# Fitting a nanobody to a transglycosylase domain

Let's begin with a glutamate. It sits on a helix right beside a tyrosine, a negative charge next to an aromatic ring, in our target: a transglycosylase SLT domain-containing protein from Rhodospirillaceae bacterium TMED167.

Here is the target: MAPDARQLRELVIKPALSEIELWSPAAEELVLGTAIIESRLSFIKQLGRGPALGLWQIEPDTHRDVYQNFLEYREGLYDQVMSLSAPGQTFEENLTSNMQYGAAICRLC

And here is our starting nanobody: DVQLQASGGGSVQAGGSLRLSCVASQNIFDFYSMGWYRQVPGSQRERVALIRDDRPSYAGSVEGRFTISRDNAKNSIYLQMNNLKPEDSAVYYCRALDYRPYWGQGTQVTVSS

Predicted complex (target, then binder):
Amino acid sequence: MAPDARQLRELVIKPALSEIELWSPAAEELVLGTAIIESRLSFIKQLGRGPALGLWQIEPDTHRDVYQNFLEYREGLYDQVMSLSAPGQTFEENLTSNMQYGAAICRLC
Amino acid sequence: DVQLQASGGGSVQAGGSLRLSCVASQNIFDFYSMGWYRQVPGSQRERVALIRDDRPSYAGSVEGRFTISRDNAKNSIYLQMNNLKPEDSAVYYCRALDYRPYWGQGTQVTVSS
């Protein structure tokens, strides 16, 4: 059963963006809209052969770029994003099944 | 899991030099990046230098004095630290960013005036 958009907003997106101190009404709407457009809130891995992961359909190469060109230069923000990750899981596992982590990475794209 | 072994720290007078080494337990070619961070007790860990795809970058406070390099054949990165200042004193950590972040144990650098 697909997650309810209202619950996704209140239980996932707002807490994740608040944790990294990048919440705003506009950011929240963009992150919610992206999940709806990319996955229709109904799948967490790209259907077919593509590599995109999670409700936000983030590709591993996009994730790599966010770190290489942005997060690695922002130590405070890096720590905030890492605090949302599940310790012991890989980046791809977090993108796939950790919705707060996926929302945060989406916000930084 | 990637294991990182950092070495080369020590005590030196201001103006001196040190070379840090970090050896990874596996091939480093495809890592997102590797780099050096440092921490003084009571402060957050700060970025010193990163290297990715043979492109180095540096924090402003060390640019021109420190040089990061990579040797893929030895699965190692290095930090050549020249013209050291007392404010460079810290524990230096090696980090690899691959499927997840991996940290080495620290190596102490102490620069006396």

Every structure and binding effect here is computed, and none has been tested at the bench. Numbering runs sequentially along each chain, without an antibody scheme, and residues are the binder's unless I call them the target's. Each mutant is built on, and compared with, the best design so far, which I call the template.

## Mutant 1

F31->Y + Y32->K + D98->N: probably a worse binder, by prediction. In the template, Y32 of CDR1 hydrogen-bonds to target H63 and nestles against target R64, Y67 and F91. F31 binds through its backbone, and D98 hardly reaches the target. The mutant has no reliable pose, but lysine plausibly fits poorly beside a positive arginine.

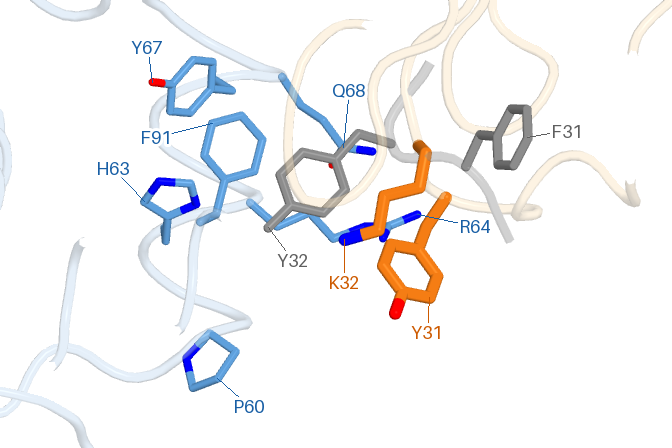
Y32->K + F31->Y on the template's pose, with old side chains gray, new ones orange, and target residues including H63, R64 and Y67 blue. In every panel, a dashed line is a polar contact in that particular model; the text goes by what most predictions agree on, which may be fewer bonds.

## Mutant 2

The binder bearing Y32->H + L97->W is predicted to stick less well than the template. L97, in CDR3, lies against target Y67, E72 and F91. Tryptophan may crowd that spot while histidine underfills position 32, though the new contacts are uncertain.

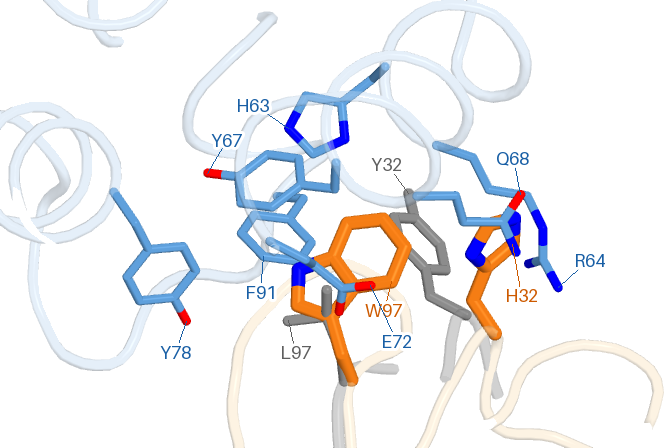
Y32->H + L97->W on the template's pose, near target H63, Y67 and F91.

## Mutant 3

Modeling Y32->F + Y99->G suggests poorer binding. Phenylalanine lacks the hydroxyl for bonding to target H63, while glycine removes the side chain resting on target T90 and may loosen CDR3. No dependable pose emerges, and either mutation could be responsible.

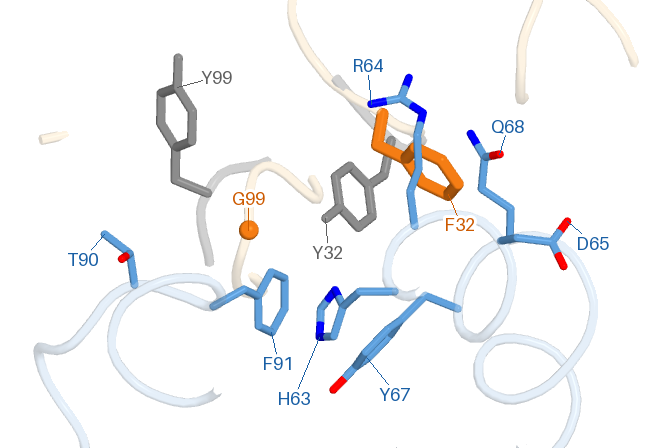
Y32->F + Y99->G on the template's pose, near target H63, T90 and F91.

## Mutant 4

Introducing Y32->D + R52->Y lowers the predicted affinity. R52, in CDR2, leans on target Q68 and hydrogen-bonds to target N69. We cannot place this mutant reliably, but any attraction between aspartate and target R64 seems too little to repay what is removed.

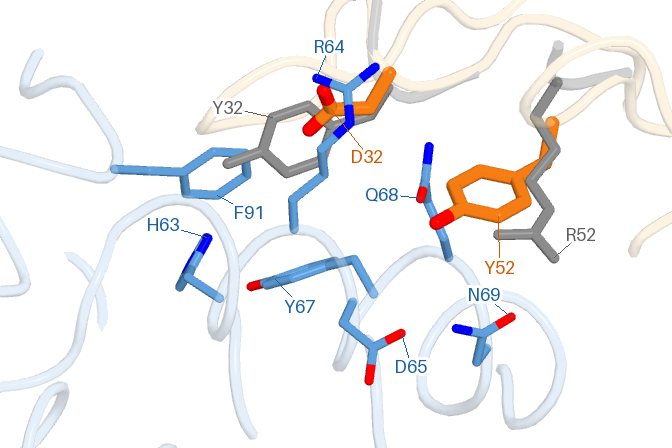
Y32->D + R52->Y on the template's pose, near target R64, Q68 and N69.

## Mutant 5

Y32->S + D53->N + D98->N: likely a weaker binder, the prediction says. The aspartates only graze target Q68 and F91, respectively. Although the new arrangement is unresolved, I suspect serine, which is too small to replace the ring's packing.

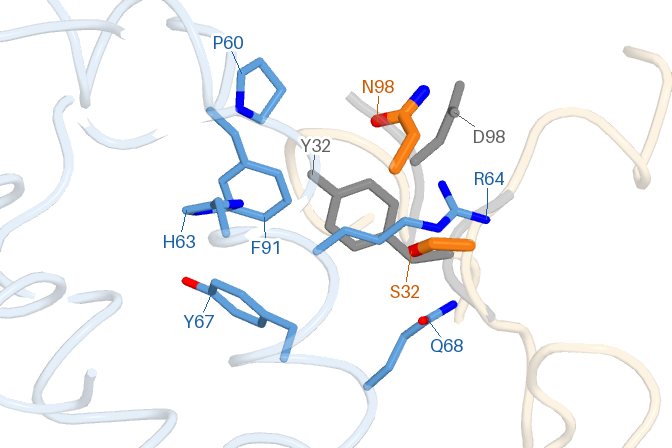
Y32->S + D98->N on the template's pose, near target H63, Y67 and F91.

## Mutant 6

With Y32->V + S57->I, the binder is expected to hold less tightly. S57, in CDR2, merely brushes target Y73, so it has little to lose. The pose is uncertain, but short, branched valine probably cannot span the surface that tyrosine covers.

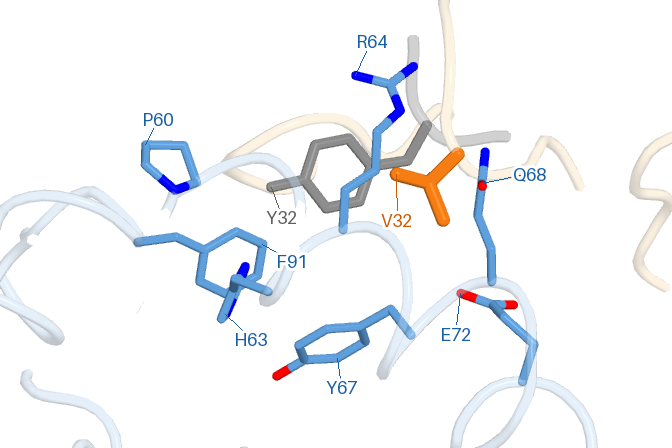
Y32->V beside target H63, R64, Y67 and F91.

## Mutant 7

Evaluating Y32->Q + L50->M points to weaker predicted binding. L50, in CDR2, rests on target E72 and Y73. Both replacements are flexible, and glutamine offers hydrogen bonding without an aromatic face, perhaps explaining why no clear pose appears. Our template is still the starting design.

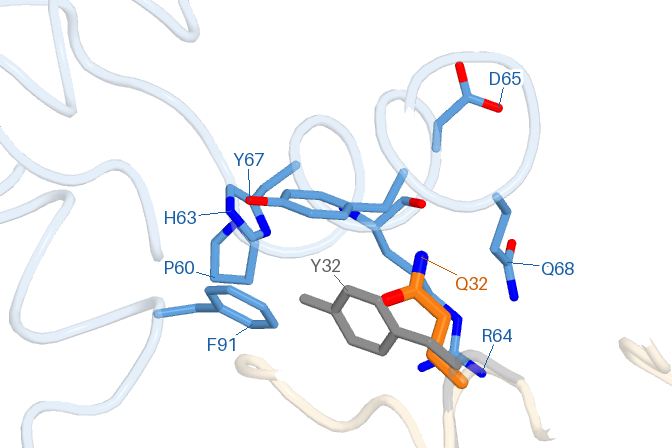
Y32->Q on the template's pose, near target H63, R64 and Y67.

## Mutant 8

Introducing R52->L + Y99->L greatly increases the predicted affinity. Position 52 gives up its hydrogen bond to target N69, but now packs against target E72 and Y73 as well as Q68. L99 keeps the contact with target T90 and the backbone hydrogen bond to target F91. Framework R47 loses its salt bridge to target E75.

Leucine's broader packing along the helix is a plausible cause, though neither mutation is tested alone. Both enter the template.

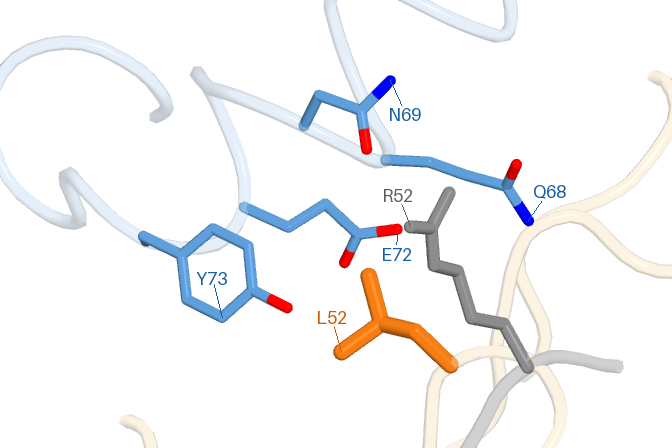
R52->L beside target Q68, N69, E72 and Y73.

## Mutant 9

Y32->W + R55->L: probably neutral for predicted binding. Tryptophan loses the hydrogen bond to target H63 but keeps tyrosine's packing and extends it to target Q68. Position 55 goes from glancing contact to nothing steady.

Elsewhere, R47 gains a salt bridge to target E72, the D30 and F31 backbones release target R64, and L52 leaves target Y73. Gains and losses may cancel, and we keep the template.

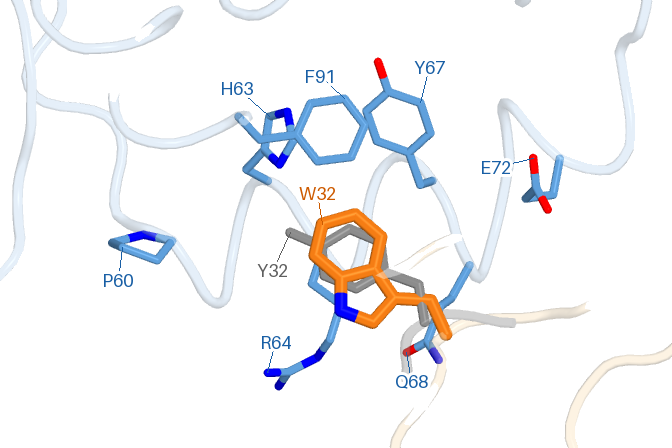
Y32->W beside target H63, Y67, Q68 and F91.

## Mutant 10

The binder bearing Y32->L + S33->N + R55->Y is predicted to stick far less well. In the template, S33 hydrogen-bonds to target E72. Losing the ring at 32 while enlarging its neighbor could unseat CDR1, but we have no trustworthy pose to check.

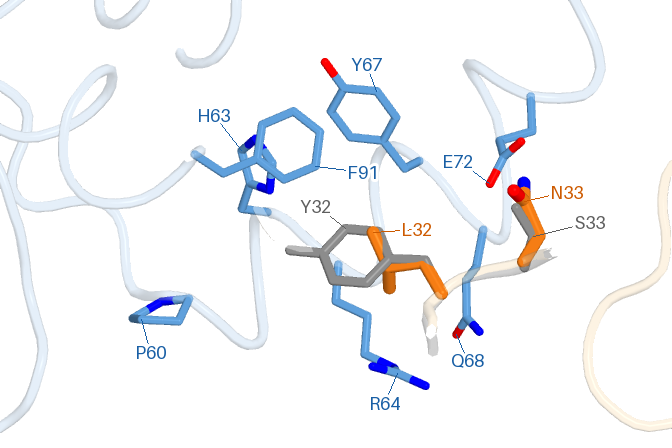
Y32->L + S33->N on the template's pose, near target H63, Y67 and E72.

## Mutant 11

Modeling L50->R + L52->R + L97->H suggests much poorer binding. All these leucines pack against target E72, so you might expect arginines to be welcome. Yet no convincing pose forms. My inference is that compact, nonpolar shape matters more here than extra charge.

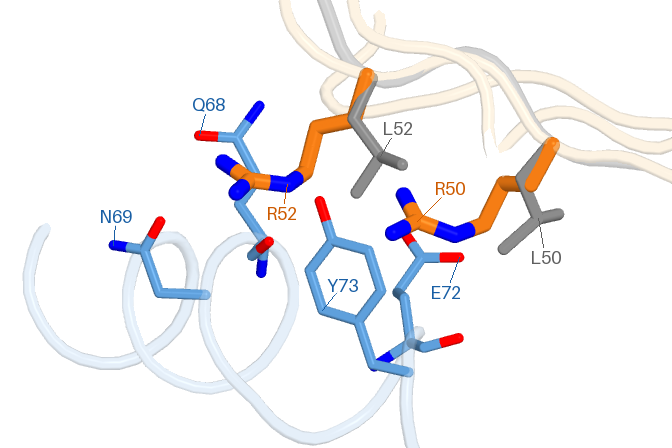
L50->R + L52->R on the template's pose, near target Q68, E72 and Y73.

## Mutant 12

Introducing D53->T + S57->F + D98->Y raises the predicted affinity. S57 already touches target Y73 in this template, and phenylalanine now offers it a whole ring. T53 makes no lasting contact, Y98 only skims target F91, and R47 gains a salt bridge to target E72.

Aromatic packing may help, as may shedding negative charge near the target's glutamates. All three mutations carry forward.

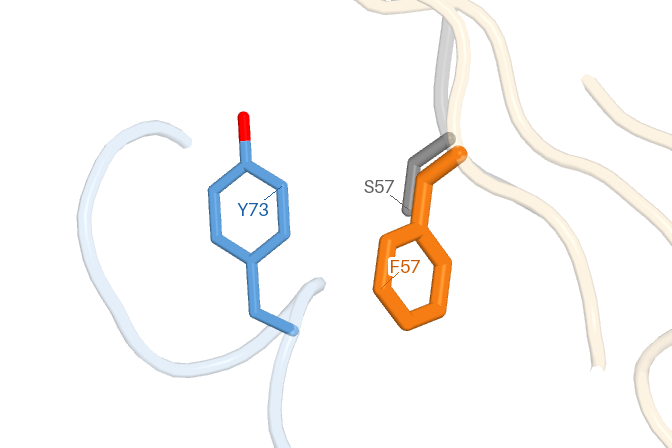
S57->F beside target Y73.

## Mutant 13

L50->I + R95->F: probably a much worse binder, by prediction. R95, in CDR3, forms a salt bridge with target E72 and hydrogen-bonds to target Y78, and phenylalanine can do neither. Positions 50 and 97 also lose their packing on that glutamate, R47 loses its bridge to it, and L52 slips off target Y73. Either mutation could start this unraveling.

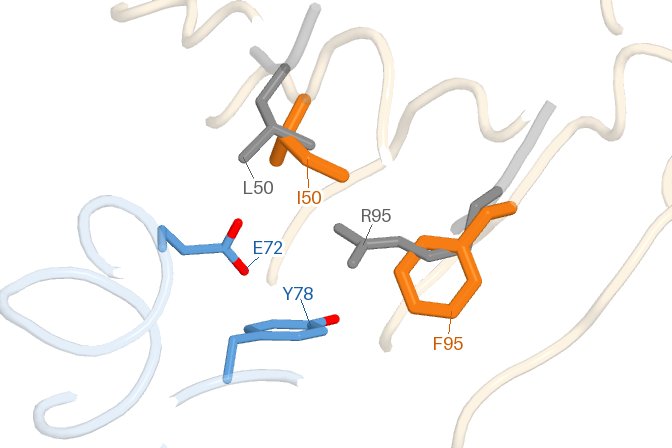
L50->I + R95->F beside target E72 and Y78.

## Mutant 14

With F31->L + L97->Y + L99->Y, the binder is expected to hold far less tightly. F31 is now peripheral, and tyrosine at 99 has fitted before. Lacking a credible pose, I can only suspect that Y97 is too bulky for leucine's place among target Y67, E72 and F91.

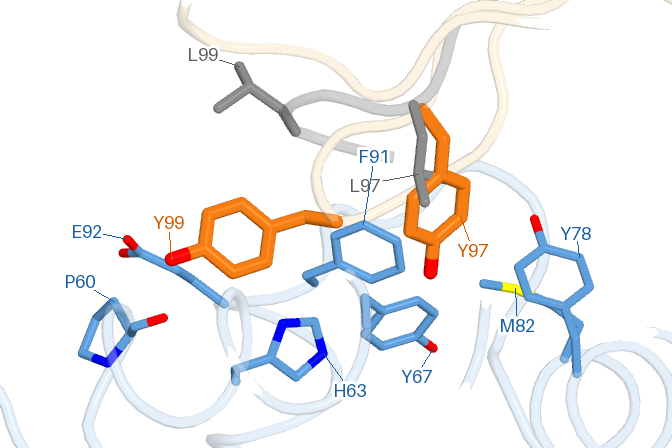
L97->Y + L99->Y on the template's pose, near target Y67, Y78 and F91.

## Mutant 15

Evaluating L99->F + R100->Q suggests poorer modeled binding. F99 preserves leucine's contacts, but Q100 only grazes the target loop at G88 and Q89, where arginine packs. R47 also loses its salt bridge to target E72. Glutamine's shorter reach may contribute to the drop.

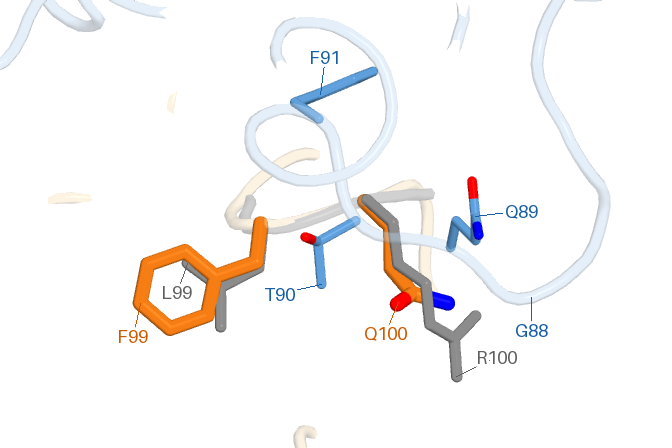
L99->F + R100->Q beside target G88, Q89, T90 and F91.

## Mutant 16

Introducing F31->L + L52->R sharply decreases the predicted affinity. L31 gains a backbone hydrogen bond to target R64. R52 bonds to the backbone of target Q68 but abandons target E72 and Y73. R47's salt bridge goes too, as does R100's contact with target G88. This strengthens the case for leucine at 52 without isolating it.

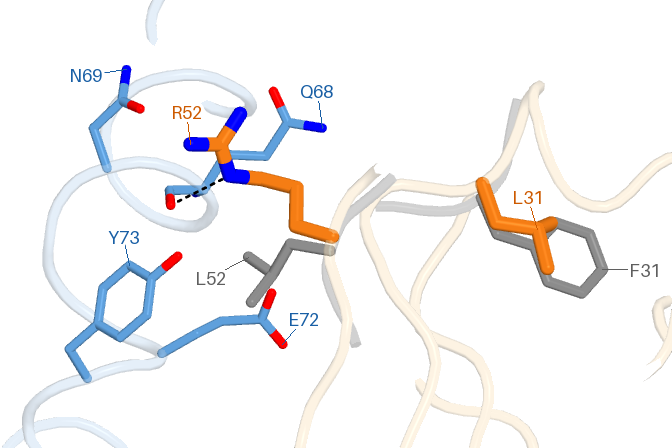
F31->L + L52->R with target Q68, N69, E72 and Y73.

## Mutant 17

Y98->K + L99->T: probably no real change in predicted binding. Position 98 remains marginal, and threonine keeps both the packing on target T90 and the backbone bond to target F91, although P101 loses contact with that phenylalanine. A backbone bond needs no particular side chain, which may explain the tolerance. The template stays.

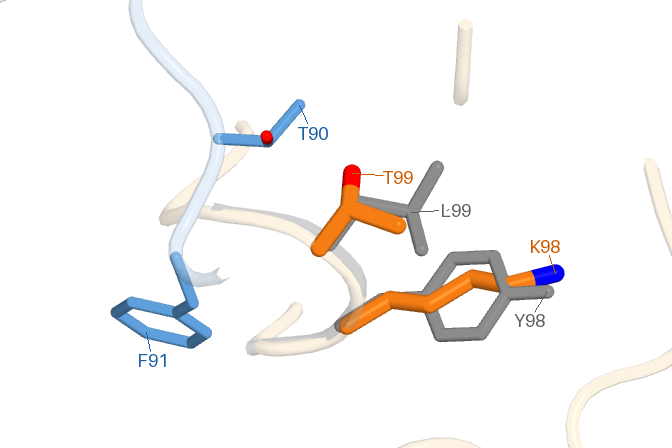
Y98->K + L99->T beside target T90 and F91.

## Mutant 18

The binder bearing D30->N + Y98->P + P101->L is predicted to stick far worse than the template. D30 bonds to target R64 through its backbone, as asparagine also could, while P101 sits against target M82 and F91. Adding one proline and removing another may reshape CDR3, though the pose is too uncertain to tell.

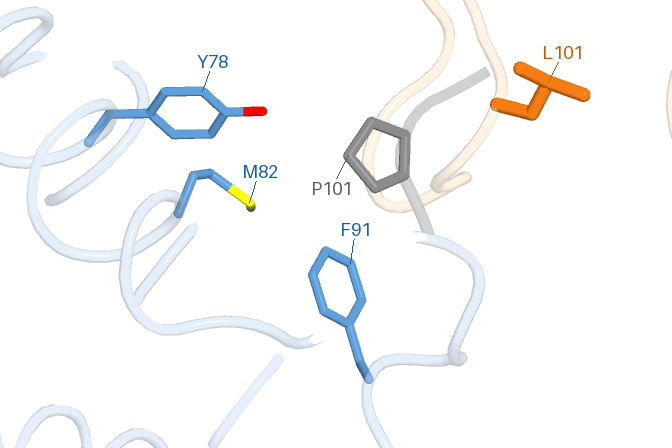
P101->L on the template's pose, near target Y78, M82 and F91.

## What this target wants

The best design is mutant 12, carrying R52->L + D53->T + S57->F + D98->Y + Y99->L. It is predicted to bind far better than the start, with moderate confidence in its interface.

Here is its sequence: DVQLQASGGGSVQAGGSLRLSCVASQNIFDFYSMGWYRQVPGSQRERVALILTDRPFYAGSVEGRFTISRDNAKNSIYLQMNNLKPEDSAVYYCRALYLRPYWGQGTQVTVSS

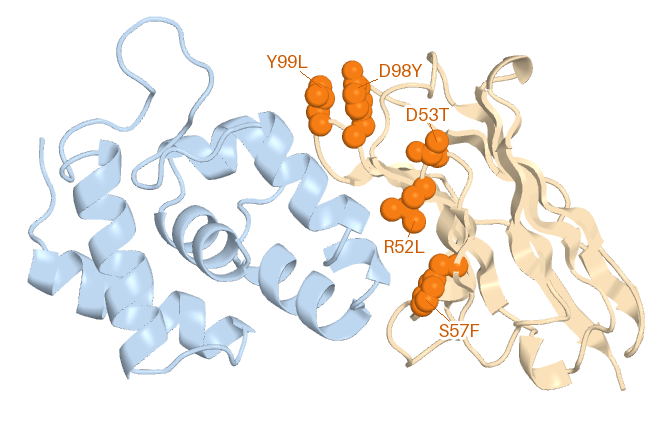
The final complex, with the target pale blue, the binder pale orange, and side chains differing from the start as orange spheres.

So we return to our glutamate. The predictions favor surrounding target E72 with salt bridges from R47 and R95, a hydrogen bond from S33, and leucines at 50, 52 and 97, with F57 against neighboring target Y73. At binder position 32 they favor a large aromatic: tyrosine, or apparently tryptophan. In CDR3, they favor keeping the backbone bond from position 99 to target F91, with leucine or threonine there, followed by R100 and P101.

They disfavor smaller or nonaromatic residues at 32, arginine at 50 or 52, rings at 97, losing R95, and moving prolines within CDR3. Because every mutant combines mutations, each of these preferences remains an inference.